Substitutions in a minibinder against Waddlia chondrophila RecX

The target is the regulatory protein RecX from Waddlia chondrophila. The site is largely helical and mixes arginines and lysines with aromatic, aliphatic and small polar side chains. All effects on binding, like the structures themselves, are computed rather than measured.

Target sequence: MNVEVIPDEQRKEILHLSVDDHFFREIHTAIFGKHPKFSFQEENLPEQFFRKEFERSRFFVLKRLSQRSYSSFELRFQLQERLVSQETIERVIDDCHHLGYLDDKAWLEQFIRTQLLRKLGPMMIEAKLYQKRVPKSFYEPILANLVTHEDQEKAIKRLMNTRFRSKDLRDFKERQKVFGALMRKGFNPDLIKEILALWLN

Starting 77-residue binder: EEDDDDDDDDLDDLEDILEELFFLKTNGGSKAGRRQIRTRRRIIRELLRIASENGGDDEDYEADFRFFIRELRELEE

Computed backbone of the complex, before any changes:
Amino acid sequence: MNVEVIPDEQRKEILHLSVDDHFFREIHTAIFGKHPKFSFQEENLPEQFFRKEFERSRFFVLKRLSQRSYSSFELRFQLQERLVSQETIERVIDDCHHLGYLDDKAWLEQFIRTQLLRKLGPMMIEAKLYQKRVPKSFYEPILANLVTHEDQEKAIKRLMNTRFRSKDLRDFKERQKVFGALMRKGFNPDLIKEILALWLN
Amino acid sequence: EEDDDDDDDDLDDLEDILEELFFLKTNGGSKAGRRQIRTRRRIIRELLRIASENGGDDEDYEADFRFFIRELRELEE
């Protein structure tokens, strides 16, 4: 069986895989390397290719996970961009879930709590989740549950002790400015009023 | 000729890496933080095993090995 790998003329990251002078598939160098070598037996070529694709895609995912945590949604997108077949993507993701390398709920909860520690409101958290390819149907119930009265209260109190520590809340105009700033960060207005009243006392 | 493996622009990912380092430095002693560190170690050990089994075919992974080992040690501290 004669295997050829020829670079795409225009796309540096794309290679053309041909077997016995017939085009088989486009592959990506981020998955298979710049100079991949294939040793296919003549029987059941598709099975042999997808086995190699799984091994290479799994290695790619593990390298990503060695640097930081990911949700499966972001990893699926990255594999799709690199021309990995949908069957292989799901096999790799399922393997990682089984081994405990991925936990989308735990990742999401940690991500949301980290954003709350950075004093971001719910709308900014949603924008970041969208950029990370997390579906709204997945994150919406979890975000609603985690953005509690207590979590917002902690964020507001930290802002009061840092950004607004010099404000005299007995001055109505100063109090309204602080209220407006907290509203713009996306905090609940009744909670803001409650905390500002406590701060006065 | 420049290595084109950079189609995953590392600058675009840097903010997320730094954010996670911040979490681990502030929460590394917590149950969740310790689990995340243990999981990262398991992943790095698996990468080392795969590279070891591939021998000379994967010579480009030595810099990655040094990086992974260094990252694992930093997480333990």
């Amino acid at each position: 069986m004669n295997v050829e790998v020829i670079p795409d003329e225009q796309r540096k990251e794309i290679l053309h895989l041909s077997v016995d002078d017939h085009f088989f598939r486009e592959i990506h160098t981020a998955i298979f390397g710049k100079h991949p070598k294939f040793s296919f037996q003549e029987e059941n070529l598709p099975e042999q290719f997808f086995r190699k694709e799984f091994e290479r895609s799994r290695f790619f995912v593990l390298k990503r996970l060695s640097q930081r945590s990911y949700s499966s949604f972001e990893l699926r997108f990255q594999l799709q961009e690199r021309l990995v077949s949908q069957e292989t993507i799901e096999r790799v993701i399922d393997d990682c879930h089984h081994l405990g390398y991925l936990d989308d709920k735990a990742w999401l909860e940690q991500f949301i709590r980290t954003q709350l520690l950075r004093k971001l409101g719910p709308m900014m958290i949603e924008a970041k989740l969208y950029q990370k390819r997390v579906p709204k149907s997945f994150y919406e119930p979890i975000l609603a549950n985690l953005v509690t009265h207590e979590d917002q209260e902690k964020a507001i109190k930290r802002l009061m002790n840092t950004r607004f520590r010099s404000k005299d809340l007995r001055d109505f105009k100063e109090r309204q400015k602080v209220f407006g700033a907290l509203m713009r960060k996306g905090f609940n207005p009744d909670l803001i009023k409650e905390i500002l009243a406590l701060w006065l006392n | 000729e420049e290595d084109d493996d950079d189609d995953d622009d590392d600058l675009d990912d840097l903010e997320d890496i730094l954010e996670e380092l911040f979490f681990l430095k502030t929460n590394g002693g917590s149950k969740a933080g310790r689990r995340q560190i243990r999981t990262r170690r398991r992943i790095i050990r698996e990468l080392l095993r795969i590279a070891s089994e591939n021998g000379g075919d994967d010579e480009d992974y030595e810099a990655d090995f040094r990086f992974f080992i260094r990252e694992l040690r930093e997480l333990e501290e």

Each candidate carries substitutions in the binder, made on the best design so far and compared with it. Only substitutions that improve predicted binding are carried forward.

The first candidate changes Glu15 to Arg, at a helix 1 position with no lasting target contact. Predicted binding is unchanged. The pose shifts, and the new arginine sits near the like charge of target Arg118, an unlikely partner.

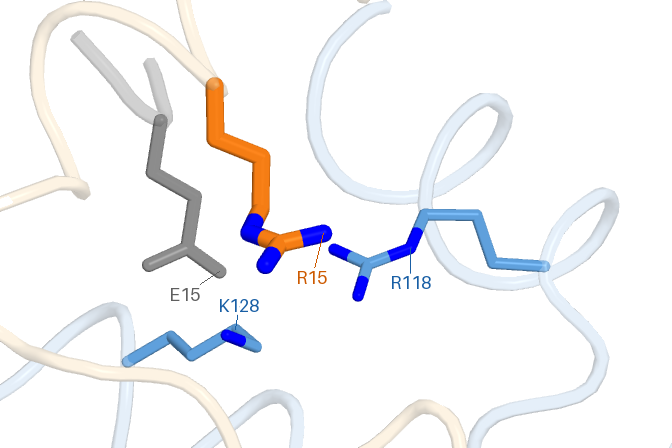
Glu15 to Arg near target Arg118 and Lys128, with the old side chain gray, the new one orange and target residues blue. These views use one predicted model apiece and draw its polar contacts as dashes; the discussion ignores those that don't recur across predictions.

Next come Asp4 to Tyr, in a loop grazing target Lys34, and Ile50 to Ala, in helix 2 against target Phe59. The candidate performs comparably in silico. Tyr4 finds no stable partner, while Ala50 still meets Phe59, suggesting that a small side chain can suffice there.

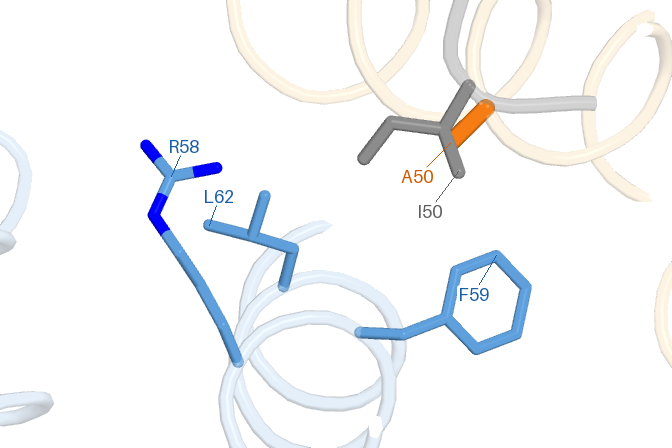
Ile50 to Ala with target Arg58, Phe59 and Leu62.

Ala51 to Leu, at a helix 2 position without steady contact, is paired with Asp58 to Tyr, in a loop brushing target Arg56. Predicted binding is stronger, and both are kept. Both new side chains lie against target Phe59, and Tyr58 also rests on Arg56, which gains a backbone hydrogen bond with binder Asp57. Covering the phenyl ring with nonpolar surface probably helps, though the substitutions cannot be credited separately.

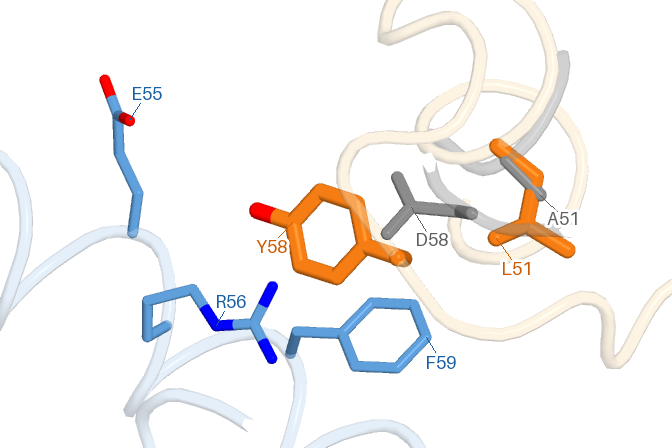
Asp58 to Tyr and Ala51 to Leu with target Glu55, Arg56 and Phe59.

In helix 2, Gln36 to Ile replaces a residue hydrogen-bonded to target Gln110. This candidate outperforms in silico and becomes the best design so far. Ile36 only skims target Ser69, which gains a hydrogen bond from binder Arg40. The isoleucine's own contacts do not explain the gain.

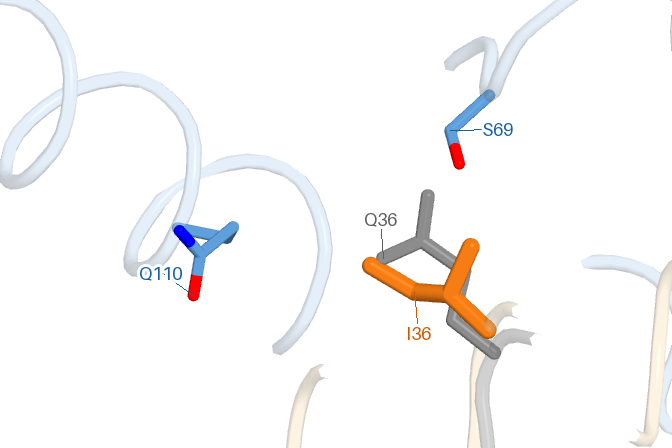
Gln36 to Ile with target Ser69 and Gln110.

Phe22 to Lys, at a helix 1 position lacking stable contacts, accompanies Arg40 to His in helix 2. The arginine lies along target Ser66 and Arg68 and hydrogen-bonds to Ser69 and the Leu65 backbone. Predicted binding is reduced. Lys22 finds no partner, His40 only grazes Leu65 and Ser66, and binder Ile44 and Tyr61 lose their packing. Histidine may lack the necessary reach, although its effect is not isolated.

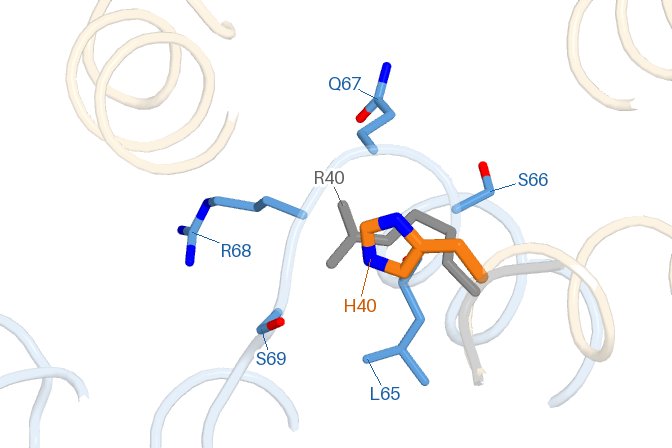
Arg40 to His with target Leu65 through Ser69.

In the N-terminal loop, Asp5 to Glu and Asp7 to Leu alter residues that brush target Lys34 and rest on target Ala30, respectively. Predicted binding stays level. Glu5 lightly touches target Thr29 and Leu7 has no persistent contact, so the Ala30 contact appears dispensable.

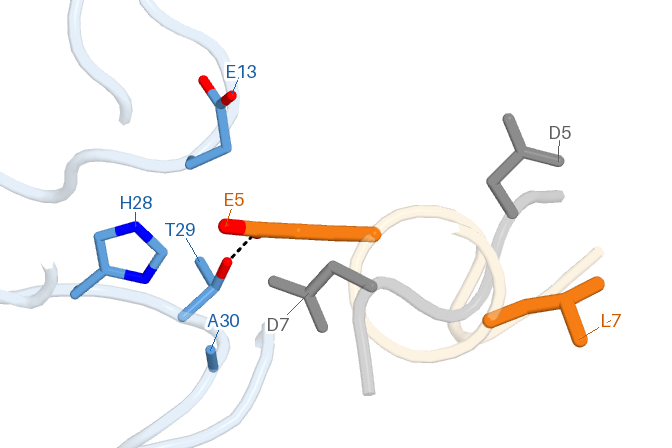
Asp5 to Glu and Asp7 to Leu near target Glu13, His28, Thr29 and Ala30, with the old binder overlaid on the new pose.

Asp16 to Tyr replaces a helix 1 residue salt-bridged to target Arg68 and Lys132, while Ile44 to Ala shortens a helix 2 residue touching target Ser66. The pair underperforms in silico. Tyr16 contacts target Arg68, Phe111 and Lys132 and hydrogen-bonds to Trp107, while Ala44 loses contact. The neutral ring may not repay the lost charge pairing, though either substitution could be responsible.

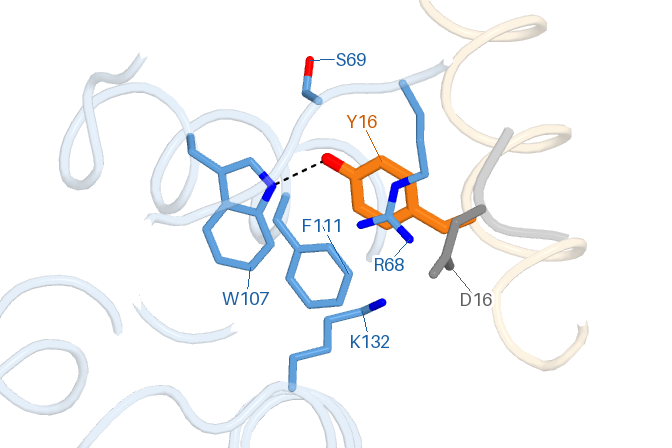
Asp16 to Tyr with target Arg68, Ser69, Trp107, Phe111 and Lys132.

Another candidate combines Asp16 to Ala, at the same salt-bridging position, with Arg40 to Tyr, at the residue bonded to target Leu65 and Ser69. Predicted binding is weaker. Ala16 still touches target Arg68 but cannot form salt bridges. Tyr40 keeps the packing and bonds to the Ser69 backbone, but not to Leu65. Lost polar interactions at either position are a plausible cause.

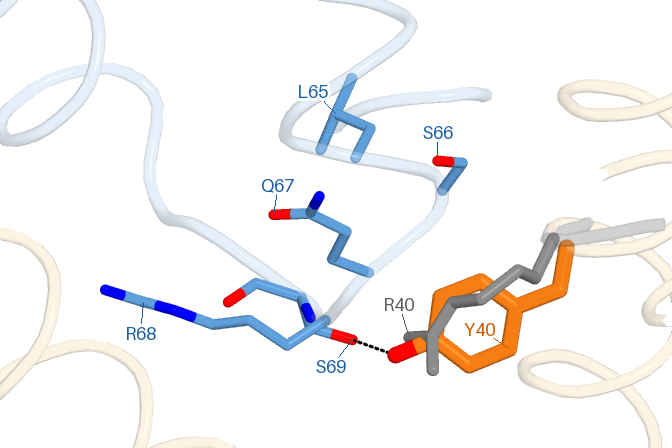
Arg40 to Tyr with target Leu65 through Ser69.

Tyr58 to Val alters the loop residue lying against target Arg56 and Phe59. Predicted binding is reduced. Valine keeps the Phe59 contact but loses Arg56, which suggests that tyrosine's broad ring is useful because it spans both.

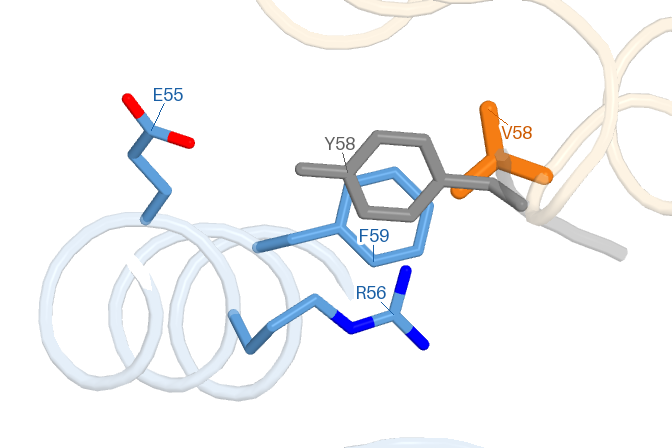
Tyr58 to Val with target Glu55, Arg56 and Phe59.

Leu21 to Met, in helix 1 with no regular target partner, comes with Tyr61 to Ala, in a loop against target Phe59 and Lys63. Predicted binding is unchanged. Neither new residue holds a contact, but binder Glu59 reaches target Gly33 and Lys34, perhaps compensating. Binder Arg40 loses its bond to target Ser69, so that bond seems not to be essential.

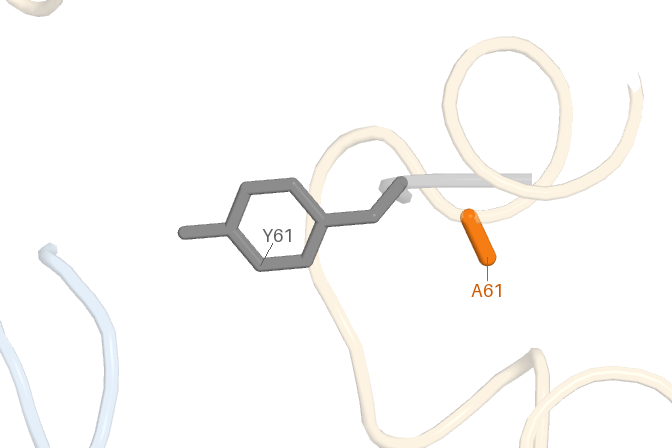
Tyr61 to Ala, with the old binder overlaid on the new pose and no target residue near enough to draw.

Glu46 to Asn changes a helix 2 residue salt-bridged to target Arg58. The candidate roughly matches the best design so far in silico. Asn46 hydrogen-bonds to target Tyr101 instead, and binder Asp9 pairs with target Arg82, possibly making an even trade.

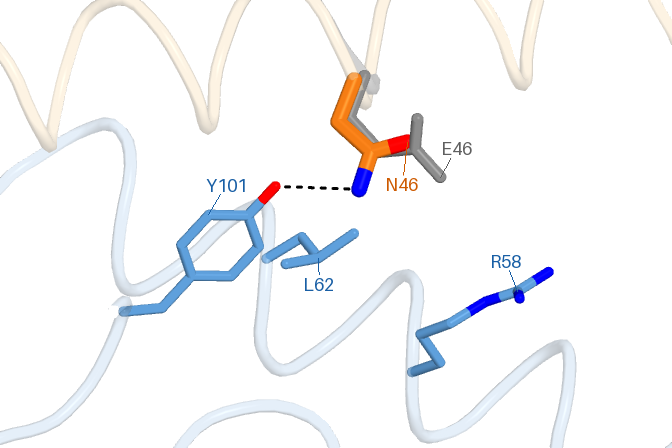
Glu46 to Asn with target Arg58, Leu62 and Tyr101.

Glu19 to Tyr and Glu20 to Thr are made together in helix 1. Glu19 touches target Thr114, hydrogen-bonds to Gln115 and pairs with Arg118, while Glu20 lies against target Arg68 and bonds to the side chain and backbone of Ser69. This combination underperforms in silico. The pose shifts, Tyr19 retains only Thr114, and Thr20 loses contact. The glutamates' reach and charge probably help seat this helix, though their individual shares are unknown.

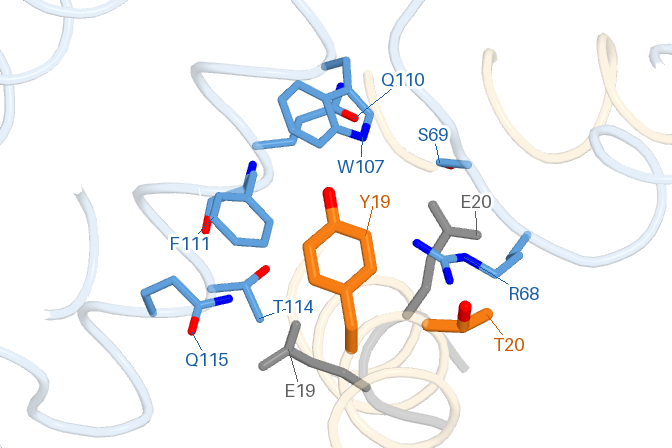
Glu19 to Tyr and Glu20 to Thr with target residues including Arg68, Ser69, Thr114 and Gln115.

Ile43 to Phe alters the helix 2 residue nestled among target Leu62, Leu65, Ser66 and Tyr101. Predicted binding is weaker. Phenylalanine has the same neighbours, but the pose shifts: binder Thr39 leaves target Tyr101, and binder Arg40 loses target Leu65 and Arg68. The ring seems too bulky to fit without disturbing nearby contacts.

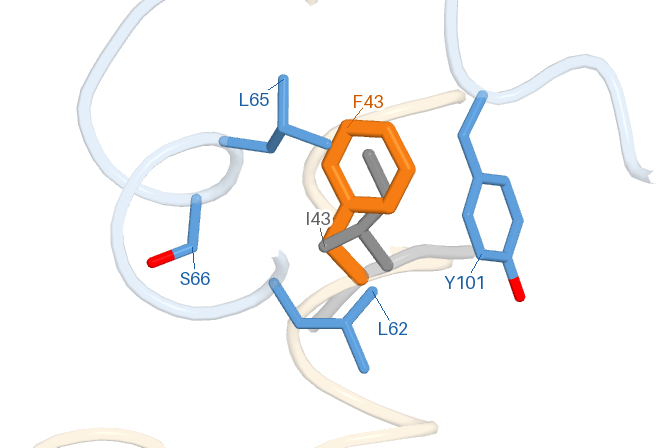
Ile43 to Phe with target Leu62, Leu65, Ser66 and Tyr101.

Phe23 to Trp enlarges a helix 1 ring resting on target Gln110. No clear change in predicted binding follows. Tryptophan keeps that contact, so either aromatic appears to serve, and new salt bridges from binder Asp9 and Asp10 to target Arg82 and Arg64 bring no evident benefit.

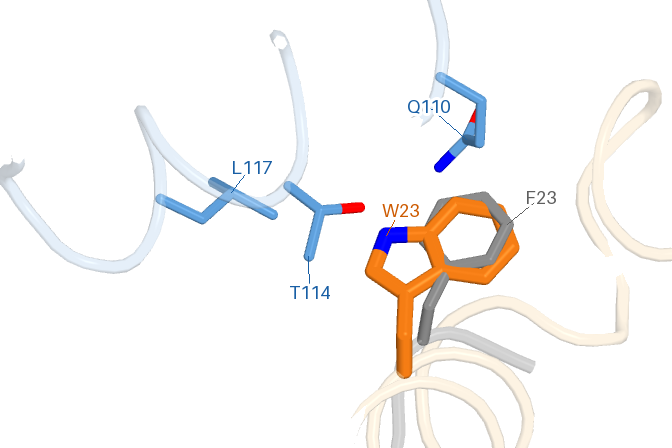
Phe23 to Trp with target Gln110, Thr114 and Leu117.

Asp8 to Glu and Asp10 to Glu lengthen loop residues that pair with target Lys63 and graze target Arg64, respectively. The candidate performs similarly in silico. Neither glutamate holds a contact, suggesting that these loop interactions contribute little.

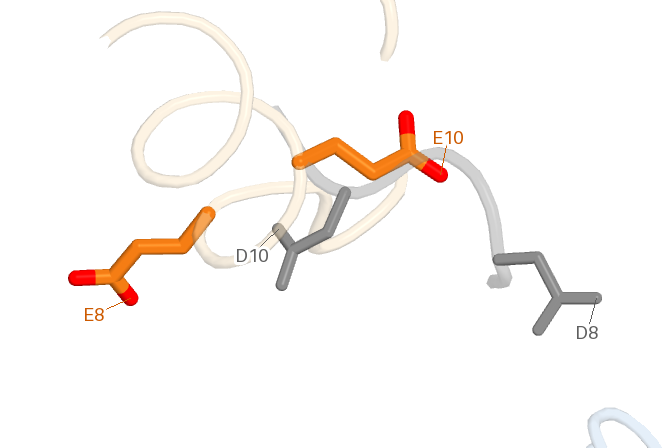
Asp8 to Glu and Asp10 to Glu, with the old binder overlaid on the new pose and no target residue near enough to draw.

Glu19 to Asn changes the partner of target Thr114, Gln115 and Arg118, and Phe23 to Glu replaces the ring on target Gln110. Predicted binding is reduced. Both new residues merely brush the target, the pose shifts, and binder Arg40 loses its hydrogen bonds. Losing the salt bridge, the aromatic packing or both may loosen helix 1.

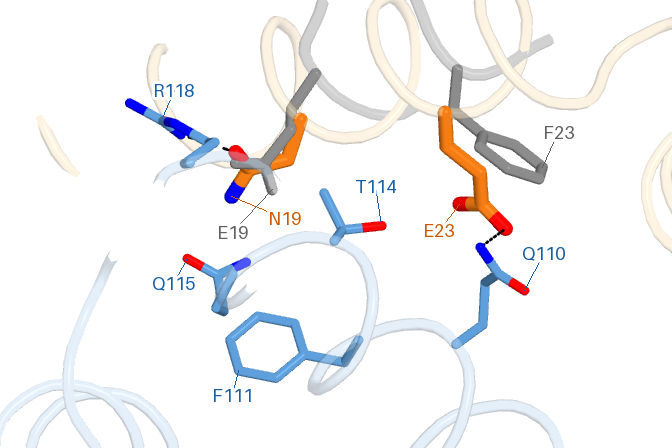
Glu19 to Asn and Phe23 to Glu with target Gln110, Phe111, Thr114, Gln115 and Arg118.

Phe22 to Glu, at a position without stable contacts, is combined with Arg40 to His, at the residue bonded to target Leu65 and Ser69. The candidate underperforms in silico. Glu22 stays unengaged, and His40 bonds to the backbone of target Leu65 and Ser66, but binder Asp13 and Asp16 lose salt bridges to target Arg68 and Lys132, respectively. The shorter histidine may reach the backbone at the expense of helix 1, although an effect of position 22 cannot be excluded.

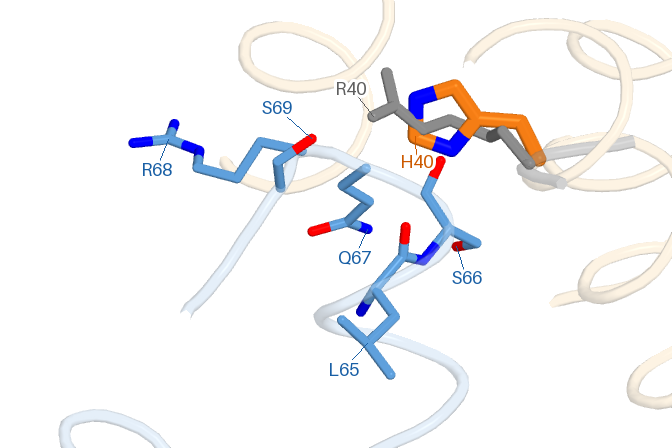
Arg40 to His with target Leu65 through Ser69.

The best design overall carries Gln36 to Ile, Ala51 to Leu and Asp58 to Tyr. It far outperforms the starting design in silico, and its interface is predicted with confidence.

Final sequence: EEDDDDDDDDLDDLEDILEELFFLKTNGGSKAGRRIIRTRRRIIRELLRILSENGGDYEDYEADFRFFIRELRELEE

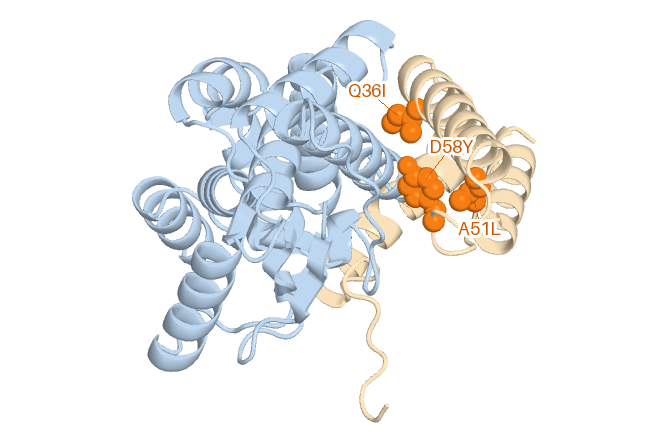
The final complex, with the target pale blue, the binder pale orange and side chains that differ from the start as orange spheres.

The predictions favor a binder that surrounds target Phe59 with nonpolar side chains, including Leu51 together with a broad aromatic at position 58 that also reaches target Arg56. They prefer isoleucine to glutamine at binder position 36, and isoleucine to phenylalanine at position 43, between target Leu62, Leu65 and Tyr101. On the less direct evidence of paired substitutions, they favor keeping binder Asp16, Glu19 and Glu20 facing target Arg68, Ser69, Arg118 and Lys132, an arginine at position 40 reaching the target Leu65 backbone, and an aromatic at position 23.

They argue against adding bulk at binder position 43, shrinking position 58, replacing Arg40 or neutralizing those helix 1 acids. The binder's N-terminal loop and positions 15, 21, 46, 50 and 61 tolerate the substitutions tried, with no predicted gain.